# Tuning a minibinder against ribosomal protein uS15

The target is the bacterial small ribosomal subunit protein uS15.

Target sequence: MSLDKGTKEEITKKFQLHEKDTGSADVQIAILTEHITELKEHLKRSPKDQNSRLALLKLVGQRRKLLEYLNSTDTERYKNLIARLNLRK

Starting minibinder sequence: SEEETDRAIAILKKYLRLLEEGGPAFDLFKEAFFELIMEGIELSEDVLEAFAHKFEEMEELHERGEEEEVREIAISVLKKAIRLFEEERRRERQ

In silico complex, binder last:
Amino acid sequence: MSLDKGTKEEITKKFQLHEKDTGSADVQIAILTEHITELKEHLKRSPKDQNSRLALLKLVGQRRKLLEYLNSTDTERYKNLIARLNLRK
Amino acid sequence: SEEETDRAIAILKKYLRLLEEGGPAFDLFKEAFFELIMEGIELSEDVLEAFAHKFEEMEELHERGEEEEVREIAISVLKKAIRLFEEERRRERQ
Repeated sequence: MSLDKGTKEEITKKFQLHEKDTGSADVQIAILTEHITELKEHLKRSPKDQNSRLALLKLVGQRRKLLEYLNSTDTERYKNLIARLNLRK
Repeated sequence: SEEETDRAIAILKKYLRLLEEGGPAFDLFKEAFFELIMEGIELSEDVLEAFAHKFEEMEELHERGEEEEVREIAISVLKKAIRLFEEERRRERQ
């Protein structure tokens, strides 16, 4: 996992449902989204990095599973989160 | 760009043809994704999701030796990715 602690804390603060939320689907999806962005930028510089290419696919899949879960349990939170992260389904 | 989109479609069609000819399905699926990255092609969220959606399932099927199920899924994903790029190209022309 290459996302640093300060970045995770910033994202947690922005997406937390309440002050002590560190693990909700919203927070986890936001952290995954930032990690995916960092991997995409890394791969522009180092496209031959096989581990990063596989990691990108796995992280996108993990985010998809969490988004599907959120949509099934709280559609309004899902719609809000999709809009905030500029994601499409 | 339109040039980048055309390259992406050409890459995907190459691997689609290799899949249809009976090549190693899971390897070809991964190589298609890797070649798009190697060529510097910008992958939209929709394209990334298309590749990622069935990746874990294909990996499991591949480990069980279910080559033809992997092939069917890989072909479906590559066709969807081509359609997504073609839709992007159509919007750019209009």

Every structure and binding outcome here comes from computational prediction, and none has been measured.

## Step 1: D46E

The predicted effect of D46E is neutral, so the starting design remains the template, the best design so far on which each change is made. Asp46, in binder helix 3, only grazes the target's Arg88. Glutamate carries the same charge on a longer side chain but finds no lasting partner, so there seems to be little at stake.

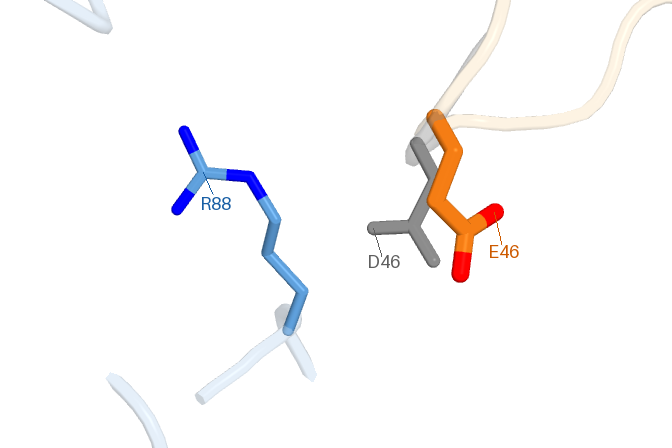
D46E beside target Arg88, with the old side chain in gray, the new one in orange and the target residue in blue. These views use one predicted model apiece and draw its polar contacts as dashes; only those that persist from model to model count as bonds in the text.

## Step 2: E42Q

E42Q is expected to make no real difference, and the template stays. The binder's loop residue Glu42 forms salt bridges with target Lys40 and Lys44, whereas uncharged glutamine just brushes Lys44. These bridges apparently add little, as is common for ion pairs that compete with water.

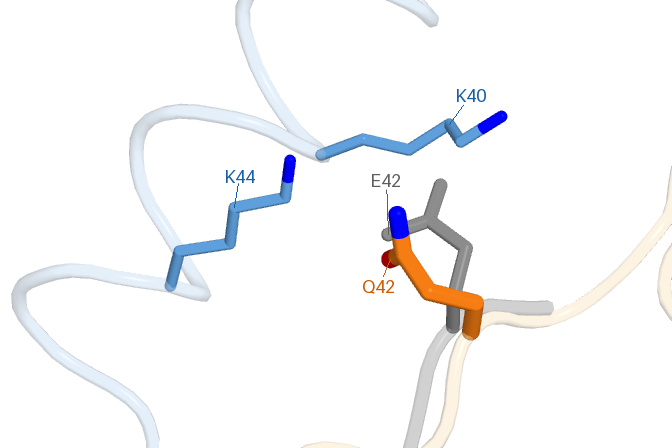
E42Q with target Lys40 and Lys44.

## Step 3: F55G and E59Q

Together, F55G and E59Q are predicted to diminish binding and are dropped. In binder helix 4, Phe55 rests against target Leu57 and Lys58, while Glu59 has no consistent contact. The variant cannot be placed reliably on the target. Losing the aromatic ring to a helix-weakening glycine is the likelier cause, though the changes are not tested separately.

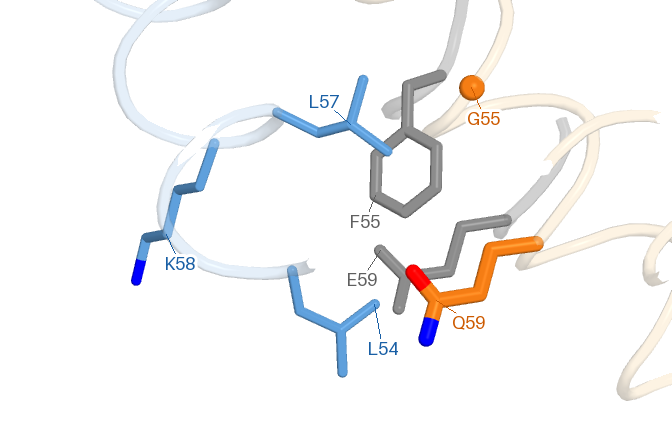
F55G and E59Q with target Leu54, Leu57 and Lys58.

## Step 4: E45S

E45S is computed to be unfavorable, so the template keeps Glu45. This helix 3 residue pairs with the target's Arg63 and lies against its Leu87. With serine, the binding arrangement becomes uncertain. A short, neutral side chain probably cannot replace either the charge or the reach of glutamate.

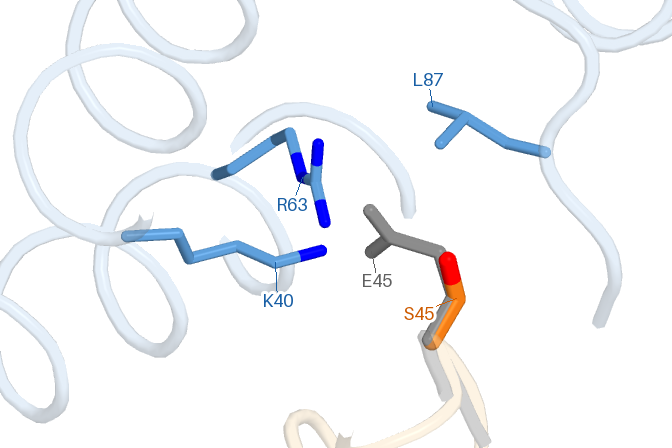
E45S laid onto the earlier design's pose, with target Lys40, Arg63 and Leu87.

## Step 5: F33Y and E45V

Combining F33Y with E45V is expected to hurt, and neither is kept. Phe33 of binder helix 2 covers target Leu56 and Leu57, a greasy setting for tyrosine's hydroxyl. Valine, meanwhile, cannot make Glu45's salt bridge to target Arg63. No dependable model of the complex emerges. Step 4 suggests that losing Glu45 could be enough to explain this, leaving the effect of Tyr33 unknown.

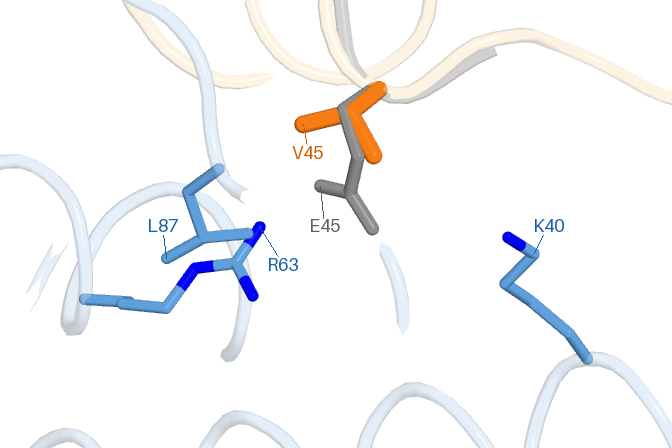
E45V laid onto the earlier design's pose, near target Lys40, Arg63 and Leu87.

## Step 6: E49K

For E49K the predicted effect is negative, and the change is discarded. Glu49 in binder helix 3 touches target Val60 and forms salt bridges with Arg63 and Arg64. The variant's placement is too uncertain to read new contacts from, but a lysine facing those arginines plausibly turns attraction into repulsion.

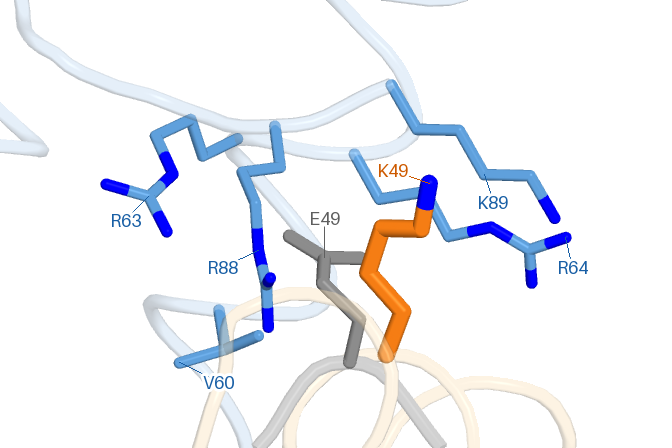
E49K with target Val60, Arg63, Arg64, Arg88 and Lys89.

## Step 7: K79E

K79E is computed to be neutral and is not carried forward. Neither lysine nor glutamate at this position in binder helix 5 engages the target in a lasting way, which may be why the charge reversal is tolerated.

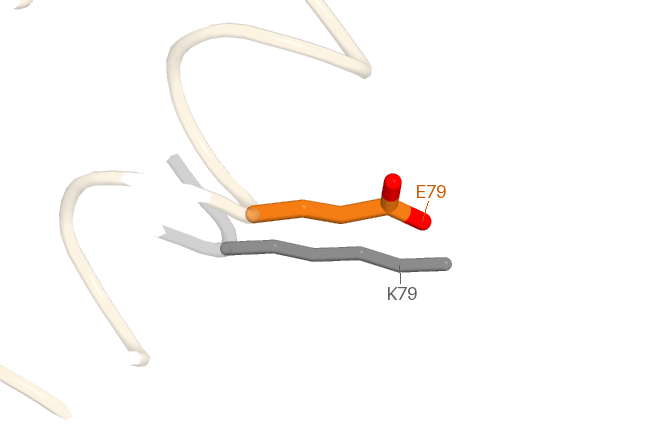
K79E, with no target residue close enough to be drawn.

## Step 8: A52G

A52G is predicted to boost binding, and the variant becomes the template. Ala52 in binder helix 3 presses against target Leu57 and Val60, while glycine only skims these residues and Gly61. Elsewhere, binder His53 gains a hydrogen bond to target Glu68, and binder Glu42 loses its bridge to target Lys40.

Glycine usually costs helix stability, so something presumably compensates. Removing the methyl group may let the end of helix 3 settle more comfortably against the target, bringing the neighboring His53 within reach of its new partner.

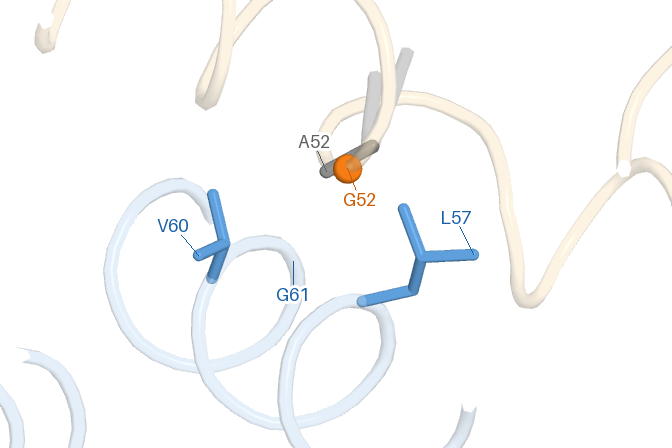
A52G opposite target Leu57, Val60 and Gly61.

## Step 9: E45D and E56K

The pair E45D and E56K is computed to be unfavorable and is set aside. In this template, Glu45 bridges to target Lys40 and Arg63, but the shorter aspartate makes only glancing contact with them and with Leu87. In binder helix 4, Glu56 pairs with target Lys65, whereas lysine has no stable partner. Binder Phe55 picks up target Leu54, evidently without offsetting the losses. Either change, or both, could be responsible.

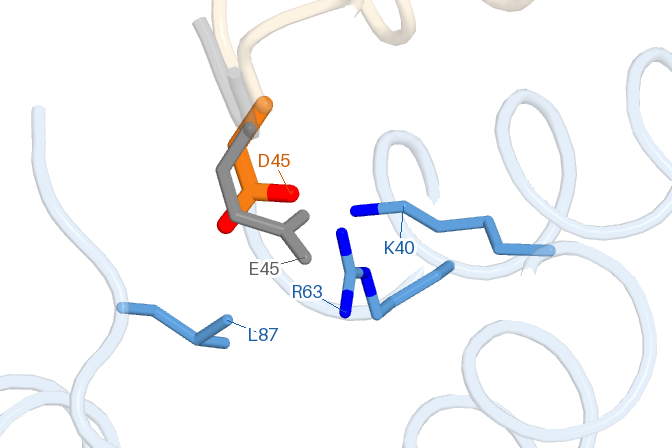
E45D with target Lys40, Arg63 and Leu87.

## Step 10: H53Y

H53Y is expected neither to help nor to hurt, so histidine stays. From a binder loop, His53 leans on target Arg64 and hydrogen-bonds to Glu68. Tyrosine does both jobs and adds some packing against Glu68, suggesting that either polar ring suits this spot.

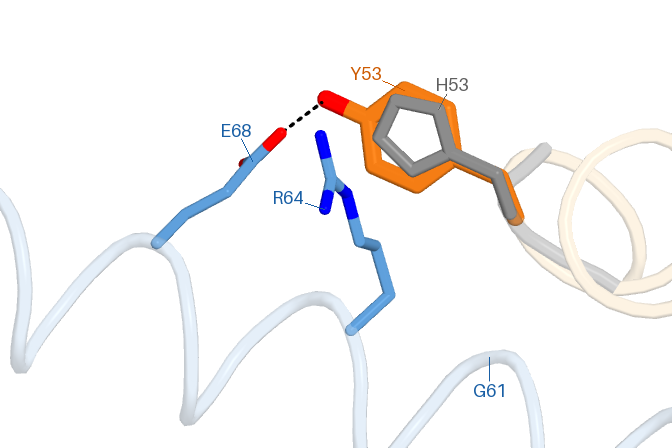
H53Y with target Gly61, Arg64 and Glu68.

## Step 11: M38E

The predicted effect of M38E is positive, and it joins A52G in the template. Met38 in binder helix 2 lies against the target's loop residues Pro47 and Lys48. Glutamate gives up Pro47, keeps Lys48 and adds a salt bridge to target Arg53. Binder Phe55 also gains contact with target Leu54. Glutamate likely suits this basic patch because its methylene groups can still pack while its tip supplies the opposite charge.

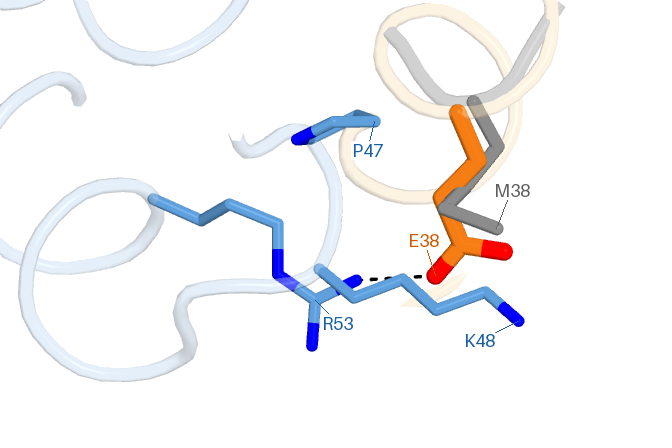
M38E with target Pro47, Lys48 and Arg53.

## Step 12: E49S

E49S is predicted to diminish binding and is not adopted. The salt bridge from binder Glu49 to target Arg64 becomes a hydrogen bond from serine, while binder Glu45 gains packing against target Leu87. Taken with step 6, this suggests that position 49 needs the negative charge itself, and that a neutral hydrogen bond is not enough.

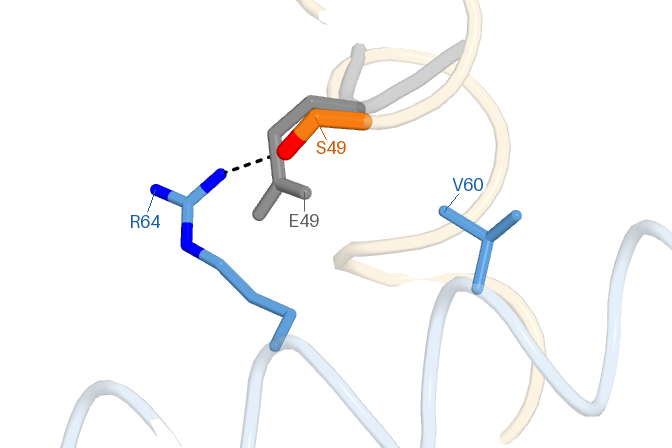
E49S with target Val60 and Arg64.

## Step 13: E45D and F55L

Making E45D and F55L together is expected to hurt, which leaves the template as it is. Asp45 again loses the bridge to target Arg63, only brushing it along with Lys40, Asn86 and Leu87. Binder Leu55 retains the phenylalanine's contacts with target Leu57 and Lys58 but misses Leu54. New packing between binder Asp46 and target Arg88 does not rescue the design. Both changes shorten a contacting side chain, and their effects cannot be separated.

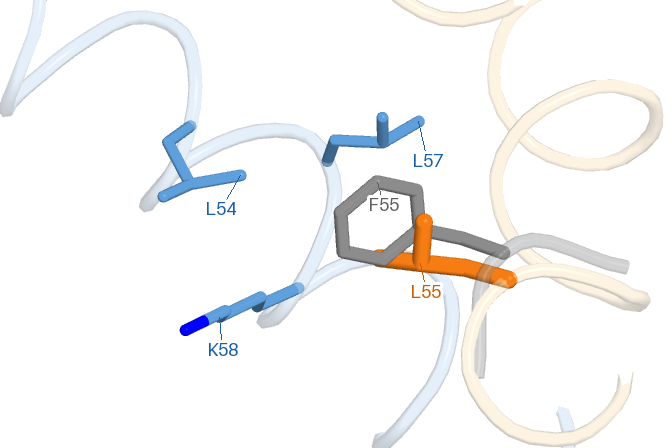
F55L with target Leu54, Leu57 and Lys58.

## Step 14: F29H

With F29H, predicted binding is about the same, and the template keeps Phe29. Neither ring at this helix 2 position holds a contact with the target. Binder Glu45 gains packing against target Leu87, to no evident benefit.

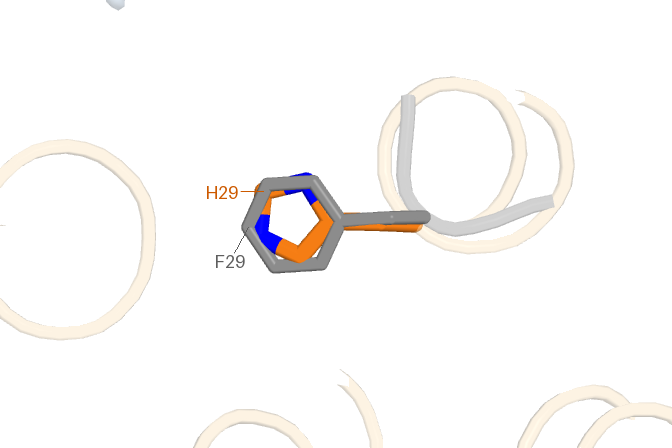
F29H, with no target residue near enough to show.

## Step 15: E45D and L48K

E45D with L48K is computed to be strongly unfavorable, and both are rejected. Leu48 in binder helix 3 nestles against target Lys40, Leu56 and Val60, while binder Glu45 pairs with target Arg63. The variant has no trustworthy bound arrangement. Lysine would put a charge on a hydrophobic patch, next to another lysine. That may explain why the drop exceeds those of the other Asp45 variants, although L48K is not tested alone.

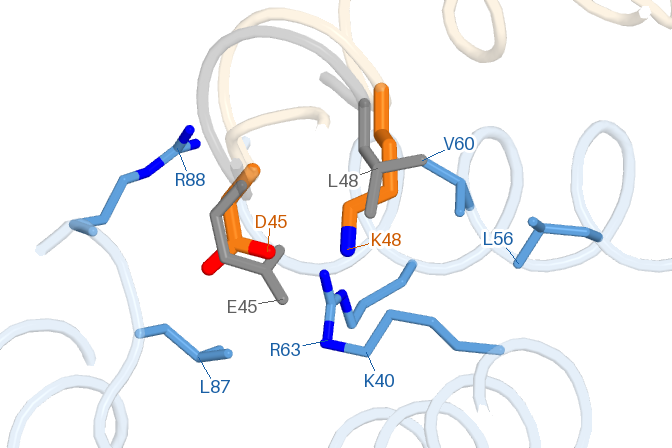
L48K and E45D with target Lys40, Leu56, Val60, Arg63, Leu87 and Arg88.

## Step 16: G52A

The reversal G52A has a negative predicted effect, so Gly52 stays. Alanine restores packing against target Val60 in place of glycine's light touch on Leu57, Val60 and Gly61. This agrees with step 8 and suggests that room for the backbone matters more here than a methyl group's contact.

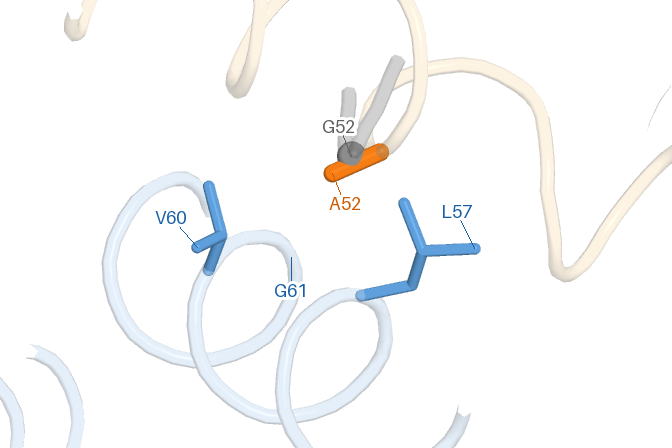
G52A opposite target Leu57, Val60 and Gly61.

## Step 17: F29H and K80E

F29H combined with K80E is expected to help, and both enter the template. Unlike Phe29, His29 now rests on target Leu57, as does its binder neighbor Lys30. Binder Glu42 gains a salt bridge to target Lys44, and the backbone of binder Leu43 hydrogen-bonds to target Lys40. Binder Phe55 loses contact with target Leu54.

Position 80, in binder helix 5, has no persistent target contact before or after. Since F29H alone is neutral in step 14, K80E appears to contribute, either by itself or together with His29. The contacts do not show how, though a more negative binder might suit this basic target.

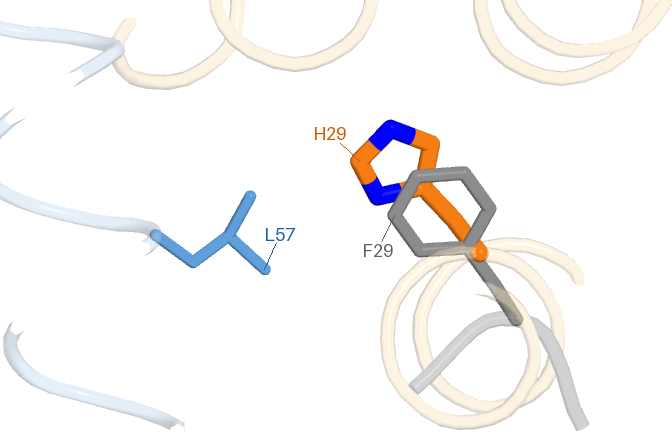
F29H beside target Leu57.

## The resulting design

The best design overall is the one from step 17, carrying F29H, M38E, A52G and K80E. It is predicted to bind far better than the starting design, and its interface is modelled with confidence.

Final sequence: SEEETDRAIAILKKYLRLLEEGGPAFDLHKEAFFELIEEGIELSEDVLEAFGHKFEEMEELHERGEEEEVREIAISVLKEAIRLFEEERRRERQ

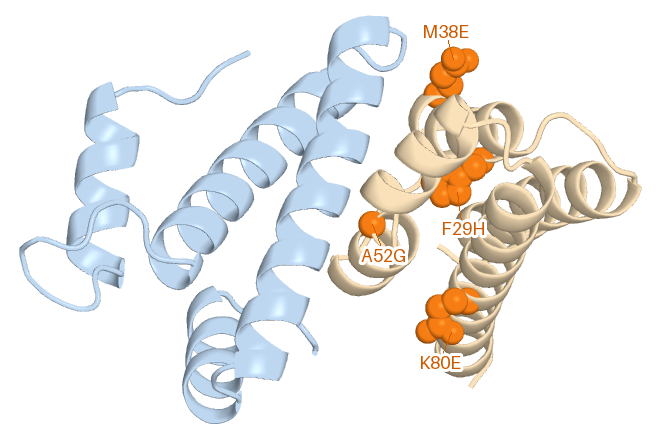
The whole final complex, with the target in pale blue, the binder in pale orange and the side chains that differ from the start as orange spheres.

## What uS15 wants from a binder

The predictions favor a hydrophobic center bordered by acidic side chains. In the center, binder Leu48 meets target Lys40 and Val60, and binder Phe55 meets target Leu57 and Lys58. Both look worth keeping large and nonpolar, although the evidence comes from paired changes. Binder Phe33, Phe34 and Ile37 extend the packing across target Leu43, Pro47, Arg53, Leu54, Leu56 and Leu57, but none is tested on its own.

Around that center, the models prefer glutamate at binder positions 38, 45 and 49, facing the target's Arg53, Arg63 and Arg64, and possibly at 56, facing its Lys65. They favor glycine over alanine at binder position 52, accept histidine or tyrosine at 53, and reward His29 in combination with Glu80. The changes tried at 42, 46 and 79 make little difference.

The predictions argue against removing the charge of binder Glu45 or Glu49, or restoring a methyl group at 52. With less certainty, they also discourage shortening Glu45 to aspartate, shrinking Phe55, and placing lysine at binder position 48 or 56.